Researcher: The target is a zinc finger protein from Saccharopolyspora, possibly just one domain of it: MRETVYWLVGPGAKVRHAVEFAPGTFPGGQLLPTVCHRWIKVPFAGRGAAIDAITDRCHDCTDSVRPHQPCEVTWNA

The starting antibody Fv, numbered sequentially along each chain, is: VH: EVQLVESGGGLVQPGGSLRLSCAASGFTLSDYGIHWVRQAPGKGLEWVAGIQLIMSWIYYADSVKGRFTISADTSKNTAYLQMNSLRAEDTAVYYCARTLYFPDNYFAYWGQGTLVTVSS VL: DIQMTQSPSSLSASVGDRVTITCRASQFVYDDDLAWYQQKPGKAPKLLIYGADNLQSGVPSRFSGSGSGTDFTLTISSLQPEDFATYYCQQFRSKRWTFGQGTKVEIK

Modelled complex:
């Protein structure tokens, strides 16, 4: 079974990481494991333009998701 | 107080086996990552293996993959390193280490180490 | 695998000296994946710096970390007698933890 990945940036991060949890599953501040085996916080609501401006994706996450070809959706808080 | 106590080291012949234990106190083992790091006499640090139970992630250095097995027993709050097919280059002090806040990547708490000597 | 190369491998310094140790990665390393450790003879390593520039609790403020990408630096602003030790950088990327070879700081 393929898991859909969602690209999110934690507070203070410079790149987006892929997680296997849909938007709205967890509240802001919750730690989630990424596909590259890091831990990031769900961003809090209202963090708007600064988070949206971060579009670069983690290379390790990108390499990890390619073999599965999931339907990808960018997760914004 | 967070403590880690390694045991099970000793002298063993090449091709032999040992099981190291890392007894944890002051925290719940399953909330953190536990790693084994070794240091050959007079040499630097070398990461060996890691386990975290939240996601059931297990990792091995290439030098030990297929020979060593990391595991944990949550009822005893203890992690283990089963070492098989030992070689002379496995001679080292073996430390267990716990991650800083969650299964992060920093080794914040360390045991005293246990010496493994692989010699004919 | 990512190799971490420390410079220098050893140095001699006097109490009060400013000491700089560098760590170079063979590939890009995220700041969040970089740490520094201190080890004294016969003792286990001690975490000094996590996330490239965050001081671990209980570590004196004379220690600092900086850098990003492939080049990272540990600085001791005024060396104290208890700082004579071996220092290691460490990275995590691609599910592998790699230490530098270490830098031994000795009394001059």

Modeller: All the structures and binding effects here, however plausible, are computed predictions rather than measurements.

Researcher: What does heavy Pro103Asp + light Asp33Glu do?

Modeller: It is predicted to destabilize the complex severely. In the starting design, heavy Pro103 in CDR-H3 rests against the target's Trp39 and hydrogen-bonds to it through the backbone, while light Asp33 in CDR-L1 forms a salt bridge with the target's Arg38. The candidate has no reliable pose, so its contacts are unknown. We keep the starting design.

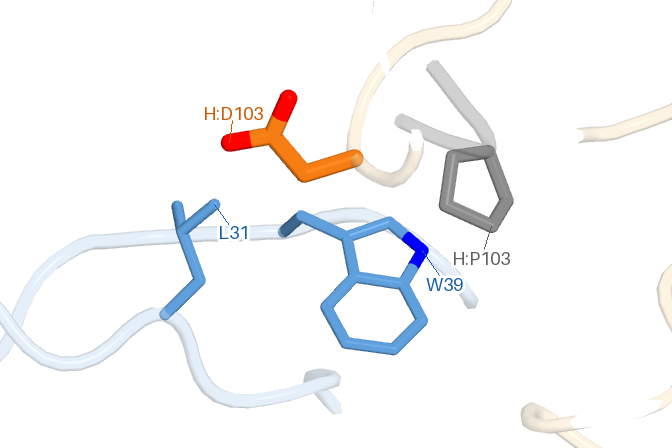
Heavy Pro103Asp is overlaid on the earlier pose near Leu31 and Trp39, with the old side chain gray, the new one orange and target residues blue. Here and below, any dashes link polar atoms that lie close in one sampled model; a bond that most other predictions lack is treated as absent in the text.

Researcher: And heavy Pro103Trp + light Tyr30Trp?

Modeller: This pair is predicted to stabilize the complex and becomes the running best. Heavy Trp103 gives up the backbone hydrogen bond but covers the target's Leu31 as well as Trp39, plausibly a good hydrophobic fit. In CDR-L1, light Trp30 keeps the target's Val15 but loses tyrosine's contacts with Arg38, Cys58 and the His59 backbone. Elsewhere, heavy Trp57 gains a hydrogen bond to the target's His37, and light Lys95 one to its Val35 backbone. Neither mutation can take sole credit.

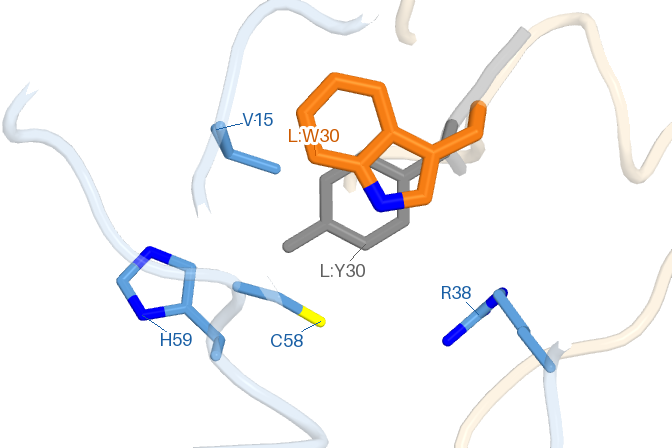
Light Tyr30Trp is shown with the target's Val15, Arg38, Cys58 and His59.

Researcher: How about light Ser94Ile + Lys95Gln, in CDR-L3?

Modeller: Together they are predicted to destabilize the complex, so neither is kept. Light Ile94 trades serine's backbone and side-chain hydrogen bonds to the target's Asp60 for simple packing. Light Gln95 only grazes the target's His37, whereas lysine lies along Cys36 and His37 and bonds to the Val35 backbone. The lost polar contacts may explain the result.

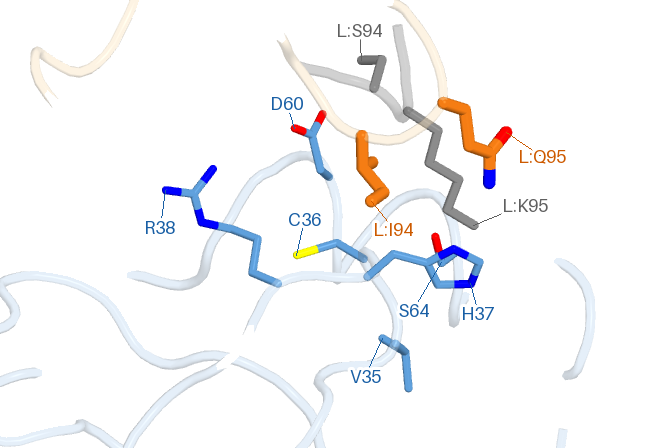
Light Lys95Gln + Ser94Ile is shown with the target's Val35, Cys36, His37 and Asp60.

Researcher: What happens with heavy Phe102Val + light Phe92Arg?

Modeller: The prediction is a less stable complex. In CDR-H3, heavy Phe102 leans on the target's Leu31 and Trp39, while valine makes only a backbone hydrogen bond to Trp39. In CDR-L3, light Phe92 lies against the target's Arg38. Arginine there bonds to the Cys36 and His37 backbone but brings two positive charges together. Lost packing and repulsion could both contribute.

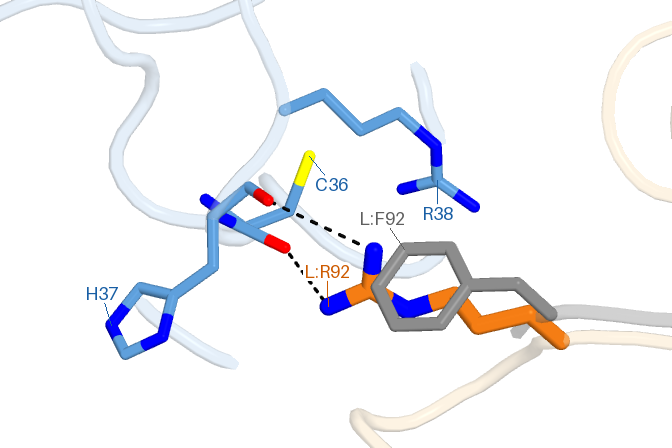
Light Phe92Arg is shown with the target's Cys36, His37 and Arg38.

Researcher: And light Arg93His on its own?

Modeller: It is predicted to stabilize the complex, and joins the running best. This CDR-L3 residue exchanges a salt bridge with the target's Asp60 for packing against it, and light Ser94 loses its side-chain hydrogen bond to Asp60. Those contacts don't readily explain the gain, but they suggest that this acidic spot does not need a positive partner.

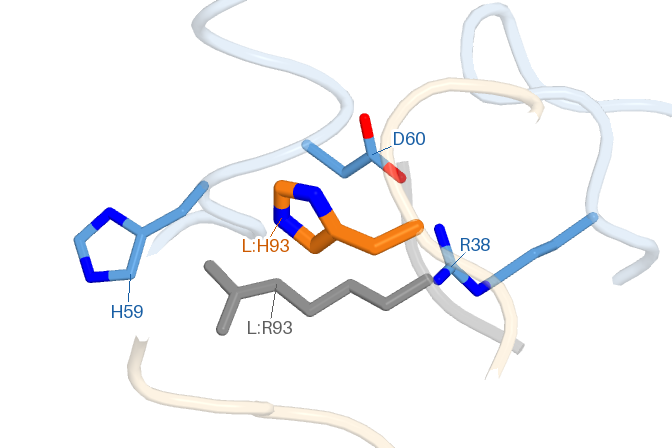
Light Arg93His is shown with the target's Arg38, His59 and Asp60.

Researcher: What about heavy Phe102Leu + light His93Lys?

Modeller: That combination is predicted to destabilize the complex sharply. Light Lys93 restores the salt bridge with the target's Asp60, and the light Ser94 hydrogen bond returns. Heavy Leu102, however, reaches only the target's Trp39 and lets go of Leu31. The regained polar contacts apparently cannot offset what the two rings provide.

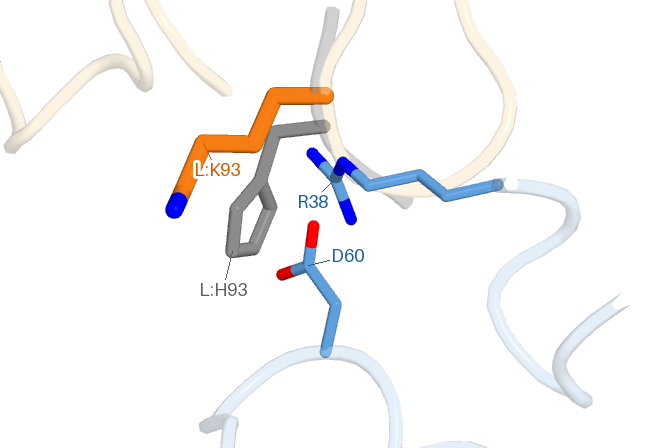
Light His93Lys is shown with the target's Arg38 and Asp60.

Researcher: How does light Phe28Leu + His93Tyr fare?

Modeller: It is predicted to stabilize the complex, and both mutations enter the running best. In CDR-L1, light Phe28 has no consistent target contact, whereas leucine meets the target's His59. Light Tyr93 keeps the packing against the target's Asp60 and adds a hydrogen bond to Asp63 in the same helix, though light Lys95 slips off Cys36. Either new contact with the helix could be helping.

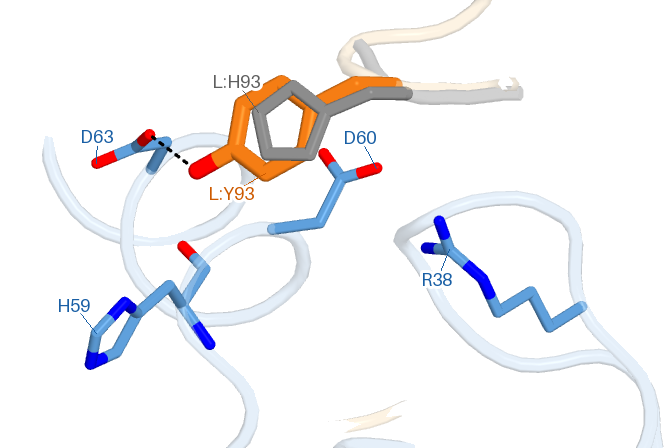
Light His93Tyr is shown with the target's His59, Asp60 and Asp63.

Researcher: And light Phe92Thr + Ser94Thr?

Modeller: A large destabilization is predicted, and the running best stands. In that design, light Phe92 nestles against the target's His37 and Arg38, with a backbone hydrogen bond to Arg38, and the light Ser94 backbone bonds to Asp60. Threonine branches close to the backbone and might disturb this loop, but the candidate's pose is too uncertain to tell.

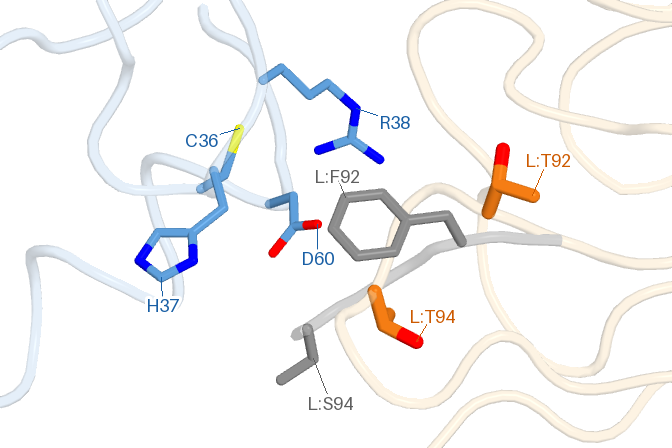
Light Phe92Thr + Ser94Thr is overlaid on the earlier pose near the target's His37, Arg38 and Asp60.

Researcher: What does heavy Phe102Trp do?

Modeller: It is predicted to leave the stability of the complex about the same. Tryptophan touches the target's Leu31 and Trp39 just as phenylalanine does, so the larger ring seems to fit without adding anything. Phenylalanine stays.

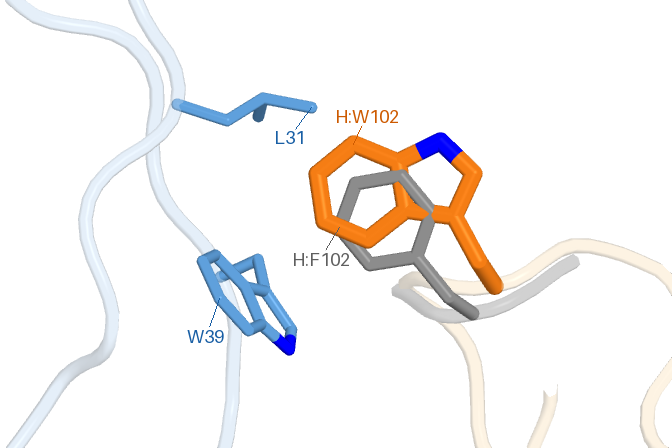
Heavy Phe102Trp is shown with the target's Leu31 and Trp39.

Researcher: How about light Tyr93Arg + Lys95Ser?

Modeller: These are predicted to destabilize the complex greatly. Light Arg93 makes a salt bridge with the target's Asp60 but lacks tyrosine's bond to Asp63. Light Ser95 hardly reaches the target's His37 and loses lysine's hydrogen bonds to the Val35 backbone and Ser64. A short side chain probably cannot span those partners, though the two effects can't be separated.

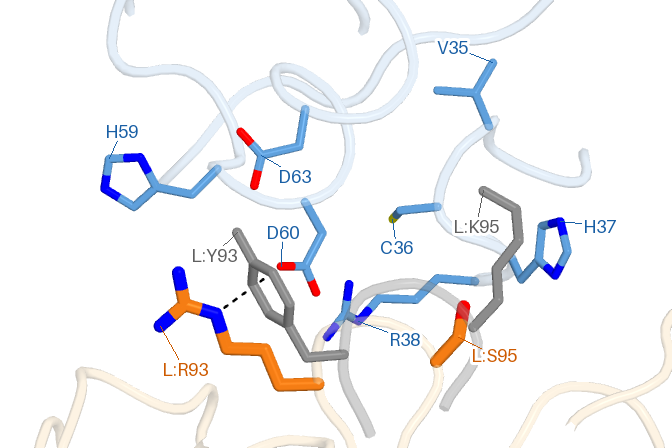
Light Tyr93Arg + Lys95Ser is shown with the target's Val35, His37, Asp60 and Asp63.

Researcher: And heavy Phe102Tyr + light Phe92Leu?

Modeller: The complex is predicted to be far less stable. Heavy Tyr102 keeps the target's Trp39 but loses Leu31, so not every aromatic ring necessarily sits the same way here. Light Leu92 retains the backbone bond to the target's Arg38 without the packing against His37 and Arg38, and light Leu28 leaves His59. Thinner packing on both chains is a likely cause.

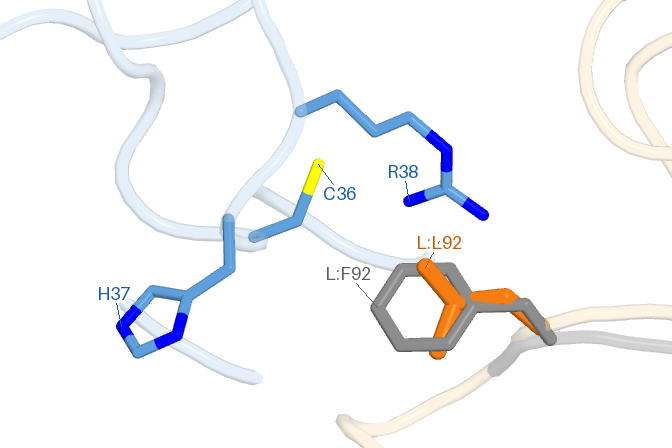
Light Phe92Leu is shown with the target's Cys36, His37 and Arg38.

Researcher: What about heavy Tyr59Ser, in CDR-H2?

Modeller: This single mutation is predicted to destabilize the complex strongly. Heavy Tyr59 both presses against the target's His37 and hydrogen-bonds to it. No trustworthy pose emerges with serine, which has a hydroxyl but presumably lacks the ring and reach to do the same job.

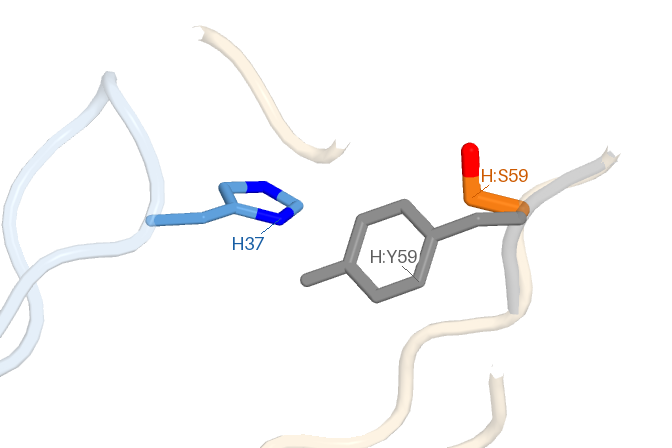
Heavy Tyr59Ser is overlaid on the earlier pose beside the target's His37.

Researcher: How does light Trp30Leu + Tyr93Lys do?

Modeller: It is predicted to destabilize the complex. Light Trp30 spans the target's Val15 and His59, while leucine touches Arg38 instead, and light Leu28 also loses His59. Light Lys93 swaps tyrosine's packing and its bond to the target's Asp63 for a salt bridge with Asp60. Again, pairing the charges does not appear to repay the lost ring contacts.

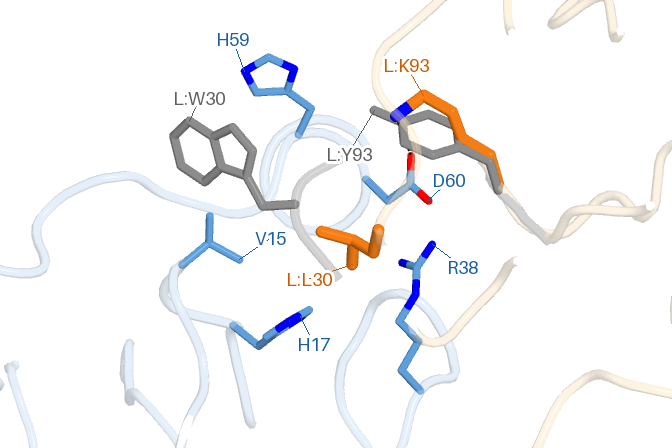
Light Trp30Leu + Tyr93Lys is shown with the target's Val15, Arg38, His59 and Asp60, with the old binder overlaid on the new pose.

Researcher: And light Phe92Met + Tyr93Leu?

Modeller: Here the predicted destabilization is large. Light Met92 holds the target's Arg38 but not His37, and light Leu93 touches Asp60 but has no hydroxyl for Asp63. Light Lys95 also loses both its hydrogen bonds, despite a new salt bridge elsewhere between light Asp32 and the target's Lys14. The two rings may help position the rest of CDR-L3.

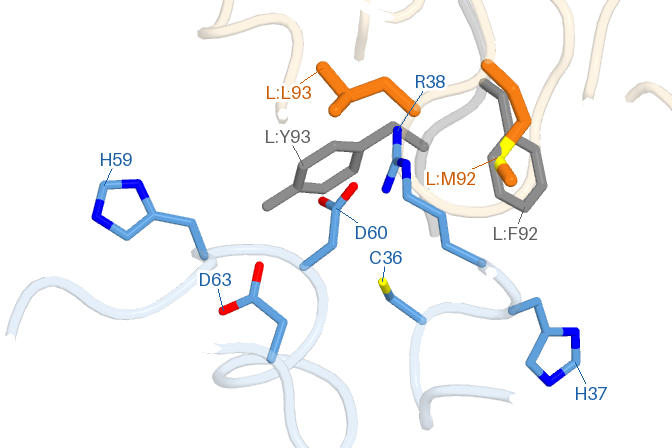
Light Phe92Met + Tyr93Leu is shown with the target's His37, Arg38, Asp60 and Asp63.

Researcher: What happens with light Ser94Pro?

Modeller: By itself it is predicted to destabilize the complex markedly. Proline touches the target's Asp60 but loses serine's backbone hydrogen bond, as expected of a residue with no amide hydrogen. Light Phe92 also loses its backbone bond to the target's Arg38, light Asp33 its packing there, and light Leu28 its contact with His59. The rigid residue probably shifts the loop.

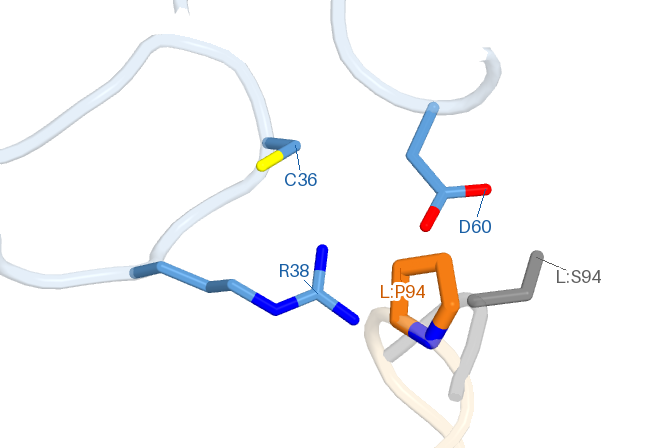
Light Ser94Pro is shown with the target's Cys36, Arg38 and Asp60, with the old binder overlaid on the new pose.

Researcher: How about heavy Trp57Ser, in CDR-H2?

Modeller: A much less stable complex is predicted. Heavy Trp57 covers the target's Pro33, His37 and Trp39 and hydrogen-bonds to His37, whereas serine merely brushes His37. Heavy Met55 picks up a His37 contact, but light Lys95 loses its bond to the target's Val35 backbone. The broad indole ring looks like an anchor on these strands.

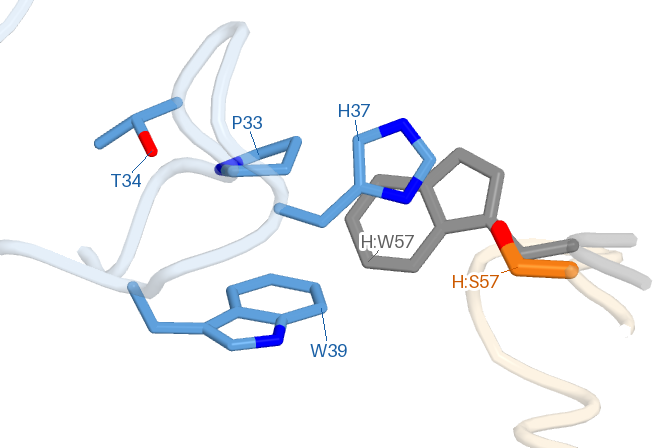
Heavy Trp57Ser is shown with the target's Pro33, His37 and Trp39.

Researcher: And heavy Tyr59Leu + light Lys95Thr?

Modeller: They are predicted to destabilize the complex heavily. Heavy Leu59 scarcely meets the target's His37 and cannot make tyrosine's hydrogen bond. Light Thr95 still contacts His37 but loses the bonds to the target's Val35 and Ser64. Both positions seem to need a polar tip on a long side chain.

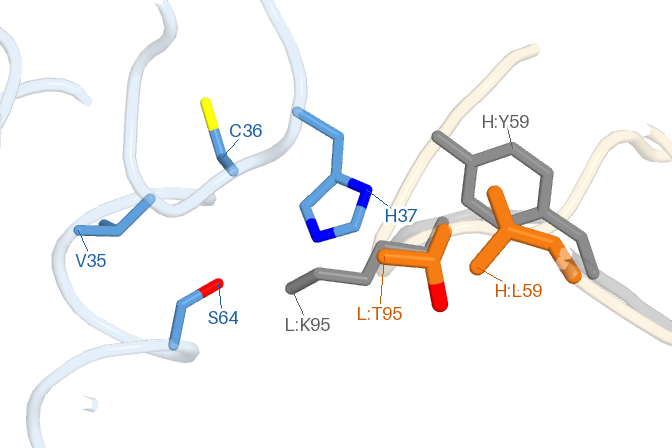
Light Lys95Thr + heavy Tyr59Leu is shown with the target's Val35, His37 and Ser64.

Researcher: Which design is best overall?

Modeller: The one carrying heavy Pro103Trp and light Phe28Leu + Tyr30Trp + Arg93Tyr. It is predicted to form a far more stable complex than the starting design, with a confidently modelled interface. Its sequence is: VH: EVQLVESGGGLVQPGGSLRLSCAASGFTLSDYGIHWVRQAPGKGLEWVAGIQLIMSWIYYADSVKGRFTISADTSKNTAYLQMNSLRAEDTAVYYCARTLYFWDNYFAYWGQGTLVTVSS VL: DIQMTQSPSSLSASVGDRVTITCRASQLVWDDDLAWYQQKPGKAPKLLIYGADNLQSGVPSRFSGSGSGTDFTLTISSLQPEDFATYYCQQFYSKRWTFGQGTKVEIK

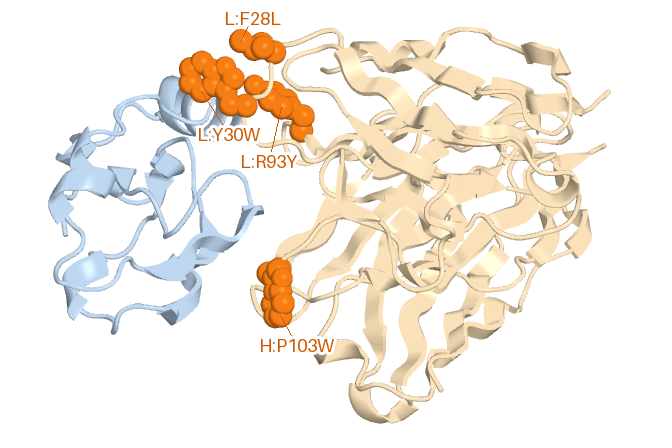
The whole final complex is shown with the target pale blue, the binder pale orange and the side chains that differ from the start as orange spheres.

Researcher: So what does this target want from a binder?

Modeller: The predictions favor broad hydrophobic cover over its Leu31, Pro33 and Trp39, supplied by heavy Ile54, Met55, Trp57, Trp103 and either phenylalanine or tryptophan at heavy 102. Its His37 suits rings that also hydrogen-bond, and heavy Trp57 and Tyr59 have the clearest support, since serine at either position is very costly. Its Arg38 is met by light Phe92 and the negative charge of light Asp33.

Around the target's helix, the predictions favor a neutral, polar ring at light 93, with tyrosine reaching both Asp60 and Asp63, and a backbone at light 94 that can bond to Asp60. Light Lys95 links the target's Val35, His37 and Ser64, while light Leu28 and Trp30 cover His59, the latter also Val15. These three positions change only in paired mutations, so their individual worth is less certain.

The predictions argue against shrinking the interface rings, shortening light Lys95, putting proline at light 94, placing a positive charge beside the target's Arg38, or giving up the ring at light 93 for a salt bridge with Asp60.